# Designing a minibinder against a DUF6398 domain-containing protein

The target was a DUF6398 domain-containing protein from Pseudomonadota.

Target sequence: MKPTVRGERVPAAMQDRYDEIIALTDAFCAQHLTDEYRDLCRRLVATLCRKRPSPLVTGPARSWACGVAYAIGRVNFLFDKSQKPHMRADALCQHFGLSAQTGSAAQDQF

Starting binder: QLYFLGELDLDEEGQKEKLKKQIEEIAEKFGGENDIVKHIVEGLIDPIPNKSVRKYLRKPFKKIFEKQ

Folding the sequences together gives this model.
Amino acid sequence: MKPTVRGERVPAAMQDRYDEIIALTDAFCAQHLTDEYRDLCRRLVATLCRKRPSPLVTGPARSWACGVAYAIGRVNFLFDKSQKPHMRADALCQHFGLSAQTGSAAQDQF
Amino acid sequence: QLYFLGELDLDEEGQKEKLKKQIEEIAEKFGGENDIVKHIVEGLIDPIPNKSVRKYLRKPFKKIFEKQ
Repeated sequence: MKPTVRGERVPAAMQDRYDEIIALTDAFCAQHLTDEYRDLCRRLVATLCRKRPSPLVTGPARSWACGVAYAIGRVNFLFDKSQKPHMRADALCQHFGLSAQTGSAAQDQF
Repeated sequence: QLYFLGELDLDEEGQKEKLKKQIEEIAEKFGGENDIVKHIVEGLIDPIPNKSVRKYLRKPFKKIFEKQ
């Protein structure tokens, strides 16, 4: 029997919100990235769900999903064109429909 | 692919510095103006078990973590 991954456990009150946000990051990673990226995004969302209070209770799910995907990508060098997989930061934020200041301000290329 | 989970050997001088640089780029672009980004960066750092590594990585974000 495989134990539940501790990094993906969330409080029961947050389960619906967790499911809502990871539906967005799961779809993004399936379309553009990998299962490994999907699992990293899920772990970060779960970590945020476990905060007291959780910041995830408010705000658009797609803003959170974009920020999560961006942060996981950044620390794994997704935006470096020599990486596999690779994508541009602006394309990542466009997937989630964000071009203003929430997650999208992070996509400004130098 | 490299994870940011705290079980990496982060007392290697090159790896800790590379991670700090990536976190700094997140903060420099967006951290002071966006509560979403602040919370996400905290979520990346908080699971790291080594307190000295957490403190090192939090240096560029102290304004974000305390208040905007």

All structures and outcomes described here were computed, by predicting each complex and scoring its interface, and none was measured.

## Variant 1: Y3R and I36Y

With the replacements Y3R, in the binder's N-terminal loop, and I36Y, in its second helix, the design scored about level with the starting sequence, which remained the baseline, the best design so far.

Arg3 only grazed the target's Leu40 and Asn76, as Tyr3 had, and Tyr36 lay against target Ser63 and Trp64, as Ile36 had. Elsewhere, binder Lys29 settled against target Tyr70, while binder His39 lost its hydrogen bond to target Lys51. Position 36 apparently had room for an aromatic ring.

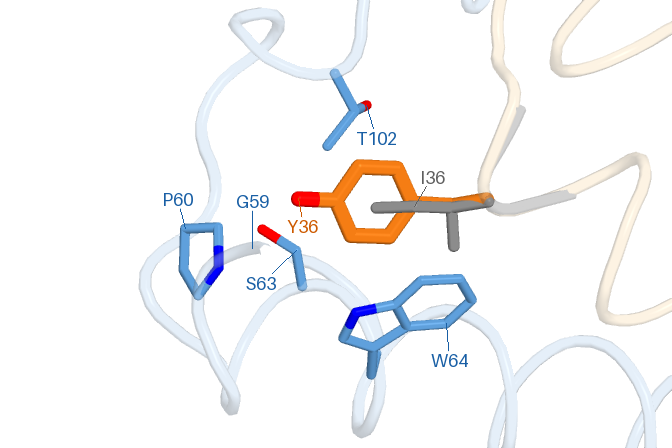
I36Y is shown near target Pro60, Ser63 and Trp64, with the old side chain gray, the new one orange and the target's residues blue. Only one of the repeated predictions is pictured each time, with dashes for its possible hydrogen bonds; a bond that most other predictions lack is treated as absent in the text.

## Variant 2: I26G

The replacement I26G, in the first helix, was expected to hurt badly. Ile26 had rested against the target's Tyr70, Ala71 and Arg74, and without it the binder could not be placed reliably. Glycine offers no side chain to bury and tends to destabilize helices, so both packing and local structure may have suffered.

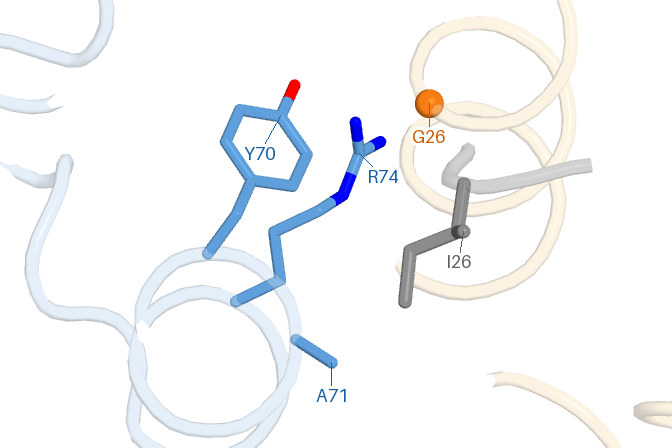
I26G is shown beside target Tyr70, Ala71 and Arg74.

## Variant 3: Q22R and F30G

Combining Q22R and F30G, both in the first helix, left predicted binding essentially unchanged, and neither was kept.

Arg22 retained the glutamine's contacts with target Arg74, Val75 and Phe77, although it brought a positive charge close to that of Arg74. Binder Phe30 had only brushed target Tyr70 and Gln107, and Gly30 was similarly peripheral, near target Gly67 and Tyr70. The ring seemed dispensable here, though the two replacements could have offset each other.

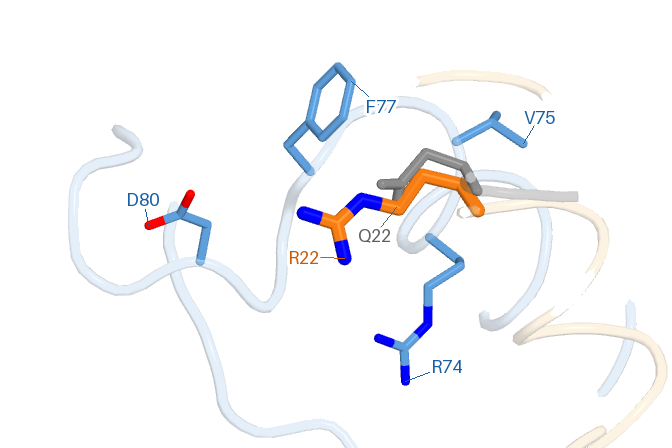
Q22R appears with target Arg74, Val75, Phe77 and Asp80.

## Variant 4: Q1W and I40Q

A variant carrying Q1W at the N-terminus and I40Q in the second helix scored far below the baseline. No dependable model of its complex emerged.

Binder Gln1 had scarcely reached target Asn76, whereas Ile40 had nestled against target Trp64, Gly67 and Val68. A polar amide on that nonpolar patch would give up water with little in return, making I40Q the likelier cause, but the pair did not separate the two effects.

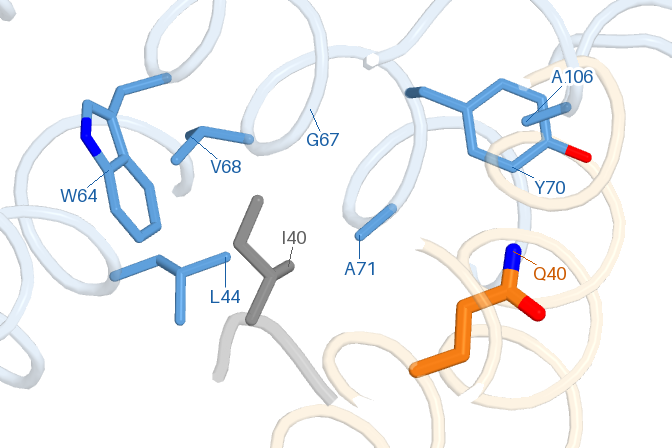
I40Q, overlaid on the earlier design's pose, is shown among target Leu44, Trp64, Gly67 and Val68.

## Variant 5: F30E

With F30E in the first helix, the binder was predicted to bind much more weakly. Its position on the target became uncertain.

Losing the light contacts of Phe30 with target Tyr70 and Gln107 hardly explained this, since glycine had been tolerated alongside Q22R. More plausibly, glutamate itself was the problem, because a carboxylate is costly to shield from water without a partner.

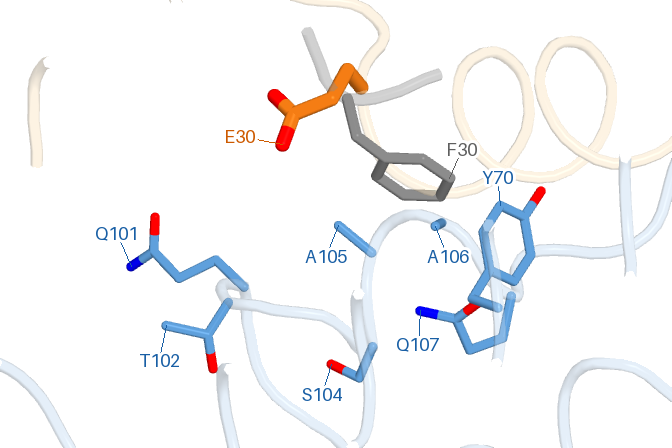
F30E is laid onto the earlier design's pose, near target Tyr70, Ala106 and Gln107.

## Variant 6: I26Q

Glutamine at position 26, I26Q, made the design far inferior by the score. The isoleucine's seat on target Tyr70, Ala71 and Arg74 again gave way to an unresolved binding mode. Glutamine has comparable bulk and suits helices, so this result, taken with I26G, suggested that the site needed hydrophobic surface in particular.

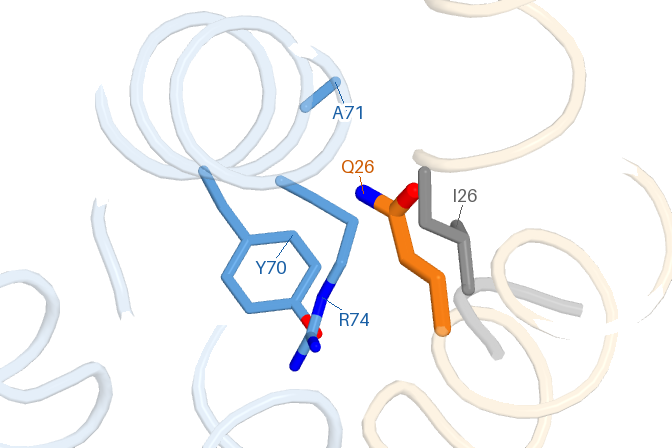
I26Q is superimposed on the earlier design's pose, beside target Tyr70, Ala71 and Arg74.

## Variant 7: E25N

The first-helix replacement E25N was expected neither to help nor to hurt, and the baseline stood. Glu25 had formed a salt bridge with target Arg74, while neutral Asn25 simply leaned against that residue. Salt bridges often contribute little when water competes for both charges, which may have been the case here.

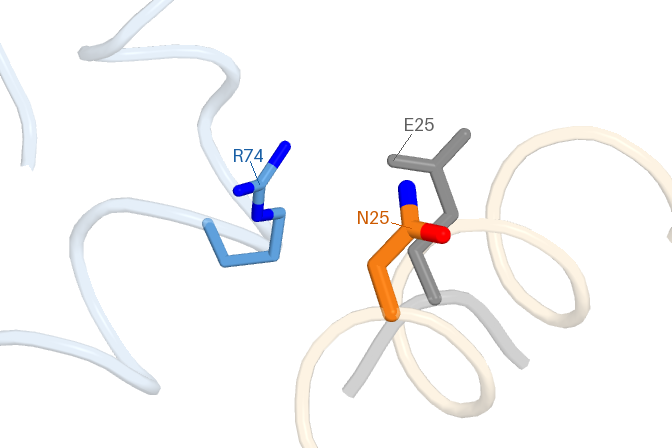
E25N is shown next to target Arg74.

## Variant 8: K18F and H39R

Together, K18F in the first helix and H39R in the second gave a design predicted to bind more tightly. It became the baseline.

Lys18 had only skimmed target Phe77, whereas Phe18 made a firm contact, ring against ring. Arg39 stayed on target Pro55 and Trp64 but lacked the histidine's hydrogen bond to target Lys51. Binder Leu5 gained contact with target Val75, and binder Phe30 with target Cys66 and Gly67. Meanwhile, binder Gln22 withdrew from target Arg74 and Phe77, and binder Glu25 lost its salt bridge.

The aromatic pairing was an attractive explanation, but arginine also lies well against tryptophan, and neither replacement was tested alone.

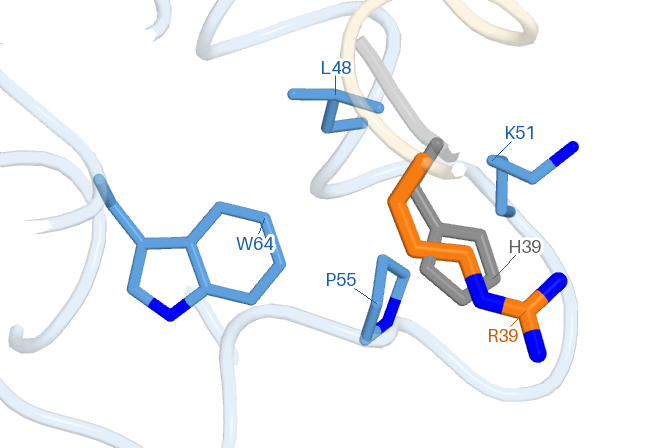
H39R appears with target Leu48, Lys51, Pro55 and Trp64.

## Variant 9: K29F

The variant with K29F, in the first helix, was expected to be a much stronger binder and took over as the baseline.

Lys29 had made only glancing contact with target Tyr70, Arg74 and Phe110. Phe29 fitted against target Tyr70, Ala89 and Cys93, a largely nonpolar surface better suited to a ring than to a flexible, charged chain. Binder Phe18 also reached target Val75, while binder Phe30 left target Cys66 and Gly67. Covering the patch beside Tyr70 probably accounted for most of the gain.

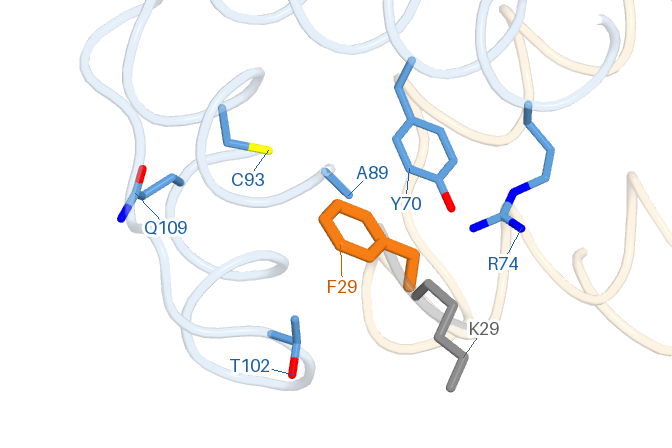
K29F is shown among target Tyr70, Arg74, Ala89 and Cys93.

## Variant 10: E42Y and G43A

The neighboring second-helix replacements E42Y and G43A scored below the baseline and were dropped.

Glu42 had been in marginal contact with target Lys51, whereas Tyr42 lay on target Pro55 and Trp64. Gly43 had sat loosely by target Leu44, Thr47 and Leu48, and Ala43 brushed target Leu44, Leu48, Gly67, Val68 and Ala71.

The binder also shifted. Its Gln22 and Glu25 gained polar interactions with target Arg74, but its Ile26 lost target Ala71, and its Phe29 lost target Tyr70 and Cys93. Added bulk at either position may have displaced the binder, trading valuable packing for less useful contacts.

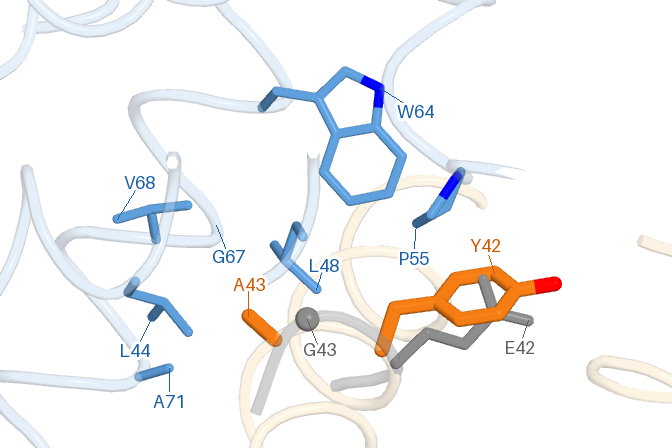
G43A and E42Y are shown near target Leu44, Leu48, Pro55 and Trp64, with the old binder laid onto the new pose.

## Variant 11: L44V

Shortening a second-helix side chain through L44V was expected to hurt severely. The binder's Leu44 had pressed against the target's own Leu44, but Val44 merely grazed target Ala71. Binder Ile40 also lost target Val68.

New contacts, from binder Leu5 to target Leu44 and from binder Asn34 to the backbone of target Phe110, did not compensate. Valine is hydrophobic too, so its shorter reach or poorer fit in a helix was probably responsible.

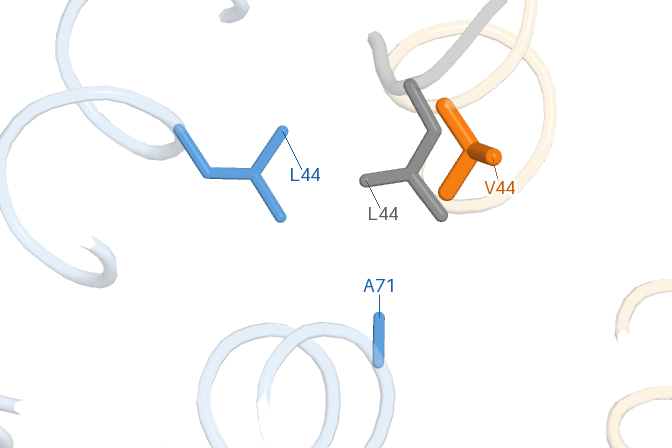
L44V appears beside the target's Leu44 and Ala71.

## Variant 12: E33K

A charge reversal in the loop between the first two helices, E33K, was superior by the score and was carried into the baseline. Neither Glu33 nor Lys33 touched the target consistently, so the contacts did not explain the gain. Longer-range electrostatics or an effect on the loop remained possibilities.

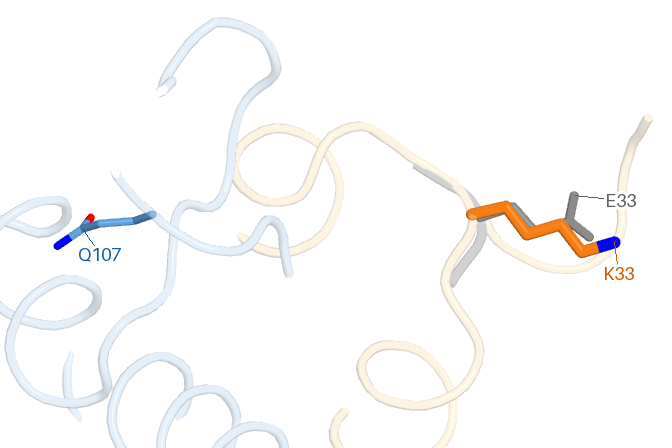
E33K is shown with target Gln107.

## Variant 13: Q1S

With Q1S at the N-terminus, the design scored about the same as the baseline, so glutamine stayed. Gln1 had lightly touched target Asn76, and Ser1 found no lasting partner. That fringe contact evidently mattered little, although a small serine could not show whether the earlier tryptophan had been harmless.

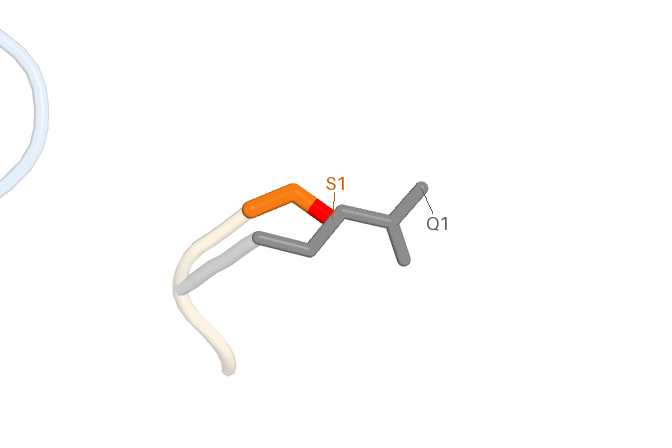
Q1S is shown with no target residue close enough to be drawn.

## Variant 14: I36H

The second-helix variant I36H was expected to be a weaker binder. In this baseline, Ile36 lay against target Ser63, Trp64 and Phe110. His36 kept the aromatic partners but lost Ser63, while binder Asn34 gained a hydrogen bond to the backbone of target Phe110.

Tyrosine had been tolerated here alongside Y3R, in an earlier baseline, so a ring as such was unlikely to be the obstacle. The smaller, polar histidine ring perhaps covered this surface less well.

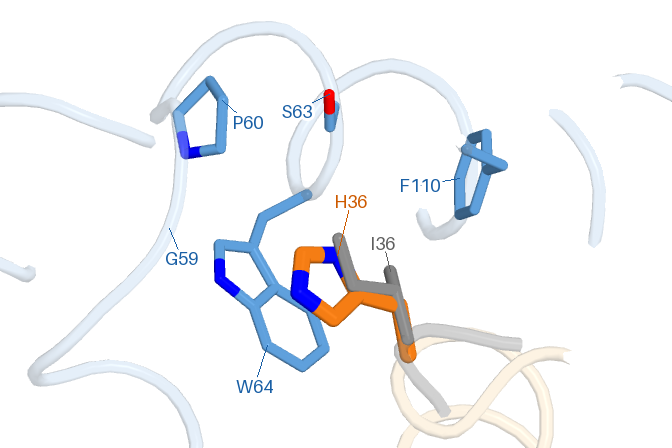
I36H appears with target Pro60, Ser63, Trp64 and Phe110.

## Variant 15: I26H

Placing histidine in the first helix, I26H, gave a variant that scored far below the baseline. Where Ile26 had fitted against target Tyr70, Ala71 and Arg74, His26 yielded no trustworthy arrangement of the complex. Glycine, glutamine and histidine had all fared alike, supporting the inference that this site required a substantial nonpolar side chain.

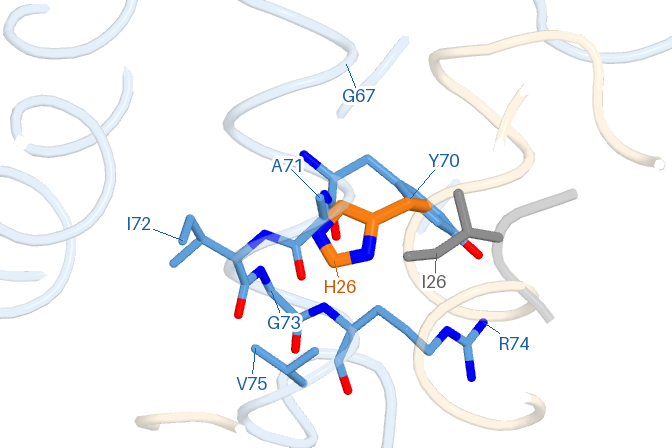
I26H is overlaid on the earlier design's pose, among target Tyr70, Ala71, Arg74 and Val75.

## Variant 16: I40L

After the exchange of isomers I40L, in the second helix, the design was predicted to bind far more weakly. Leu40 kept the isoleucine's contacts with target Gly67 and Val68 but lost Trp64. Binder Leu44 gained target Ala71, while binder Ile26 lost target Arg74.

Leucine matches isoleucine in size and is similarly hydrophobic, but it branches one carbon farther from the backbone. Shape therefore seemed decisive, a reading that also fitted the I40Q variant, since glutamine likewise lacks the early branch.

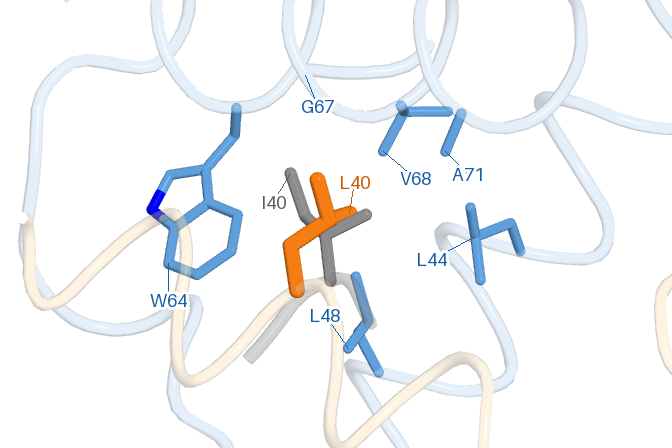
I40L is shown among target Leu44, Trp64, Gly67 and Val68.

## The final design: K18F, K29F, E33K and H39R

The best design overall was variant 12, which carried K18F, K29F, E33K and H39R. It scored far above the starting binder, and its interface was predicted with confidence.

Final sequence: QLYFLGELDLDEEGQKEFLKKQIEEIAEFFGGKNDIVKRIVEGLIDPIPNKSVRKYLRKPFKKIFEKQ

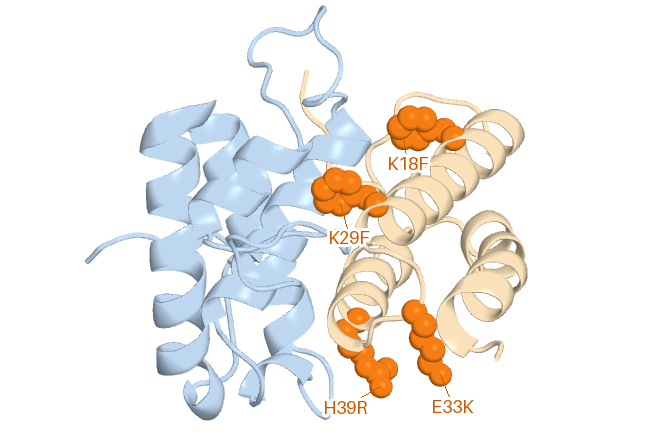
The whole final complex is shown with the target pale blue, the binder pale orange and the side chains that differ from the start as orange spheres.

## What this target wanted from a binder

The predictions favored a closely fitted hydrophobic core: binder Ile26 against target Tyr70, Ala71 and Arg74, binder Ile40 against target Trp64, Gly67 and Val68, and binder Leu44 against target Leu44. Every variant that altered these positions scored far lower. Position 26 appeared to need nonpolar bulk, position 40 the branching of isoleucine, and position 44 the reach of leucine.

Around that core, the predictions rewarded aromatic coverage. The clearest case was binder Phe29, which finally lay on target Tyr70, Ala89, Cys93 and Ala100. Binder Phe18, on target Val75 and Phe77, and binder Arg39, on target Pro55 and Trp64, were favored as a pair. Lysine was preferred to glutamate at position 33 without an evident contact.

The final model also placed binder Leu2 and Phe4 around target Leu40, with salt bridges from binder Glu7 to target Arg43 and from binder Asp46 to target Lys51, but no variant tested these residues. Serine at position 1 and asparagine at position 25 made little difference.

The predictions argued against glycine or polar residues in the core, glutamate at position 30, histidine at position 36, and enlarging positions 42 and 43 together. Even the conservative replacements I40L and L44V were expected to weaken binding greatly.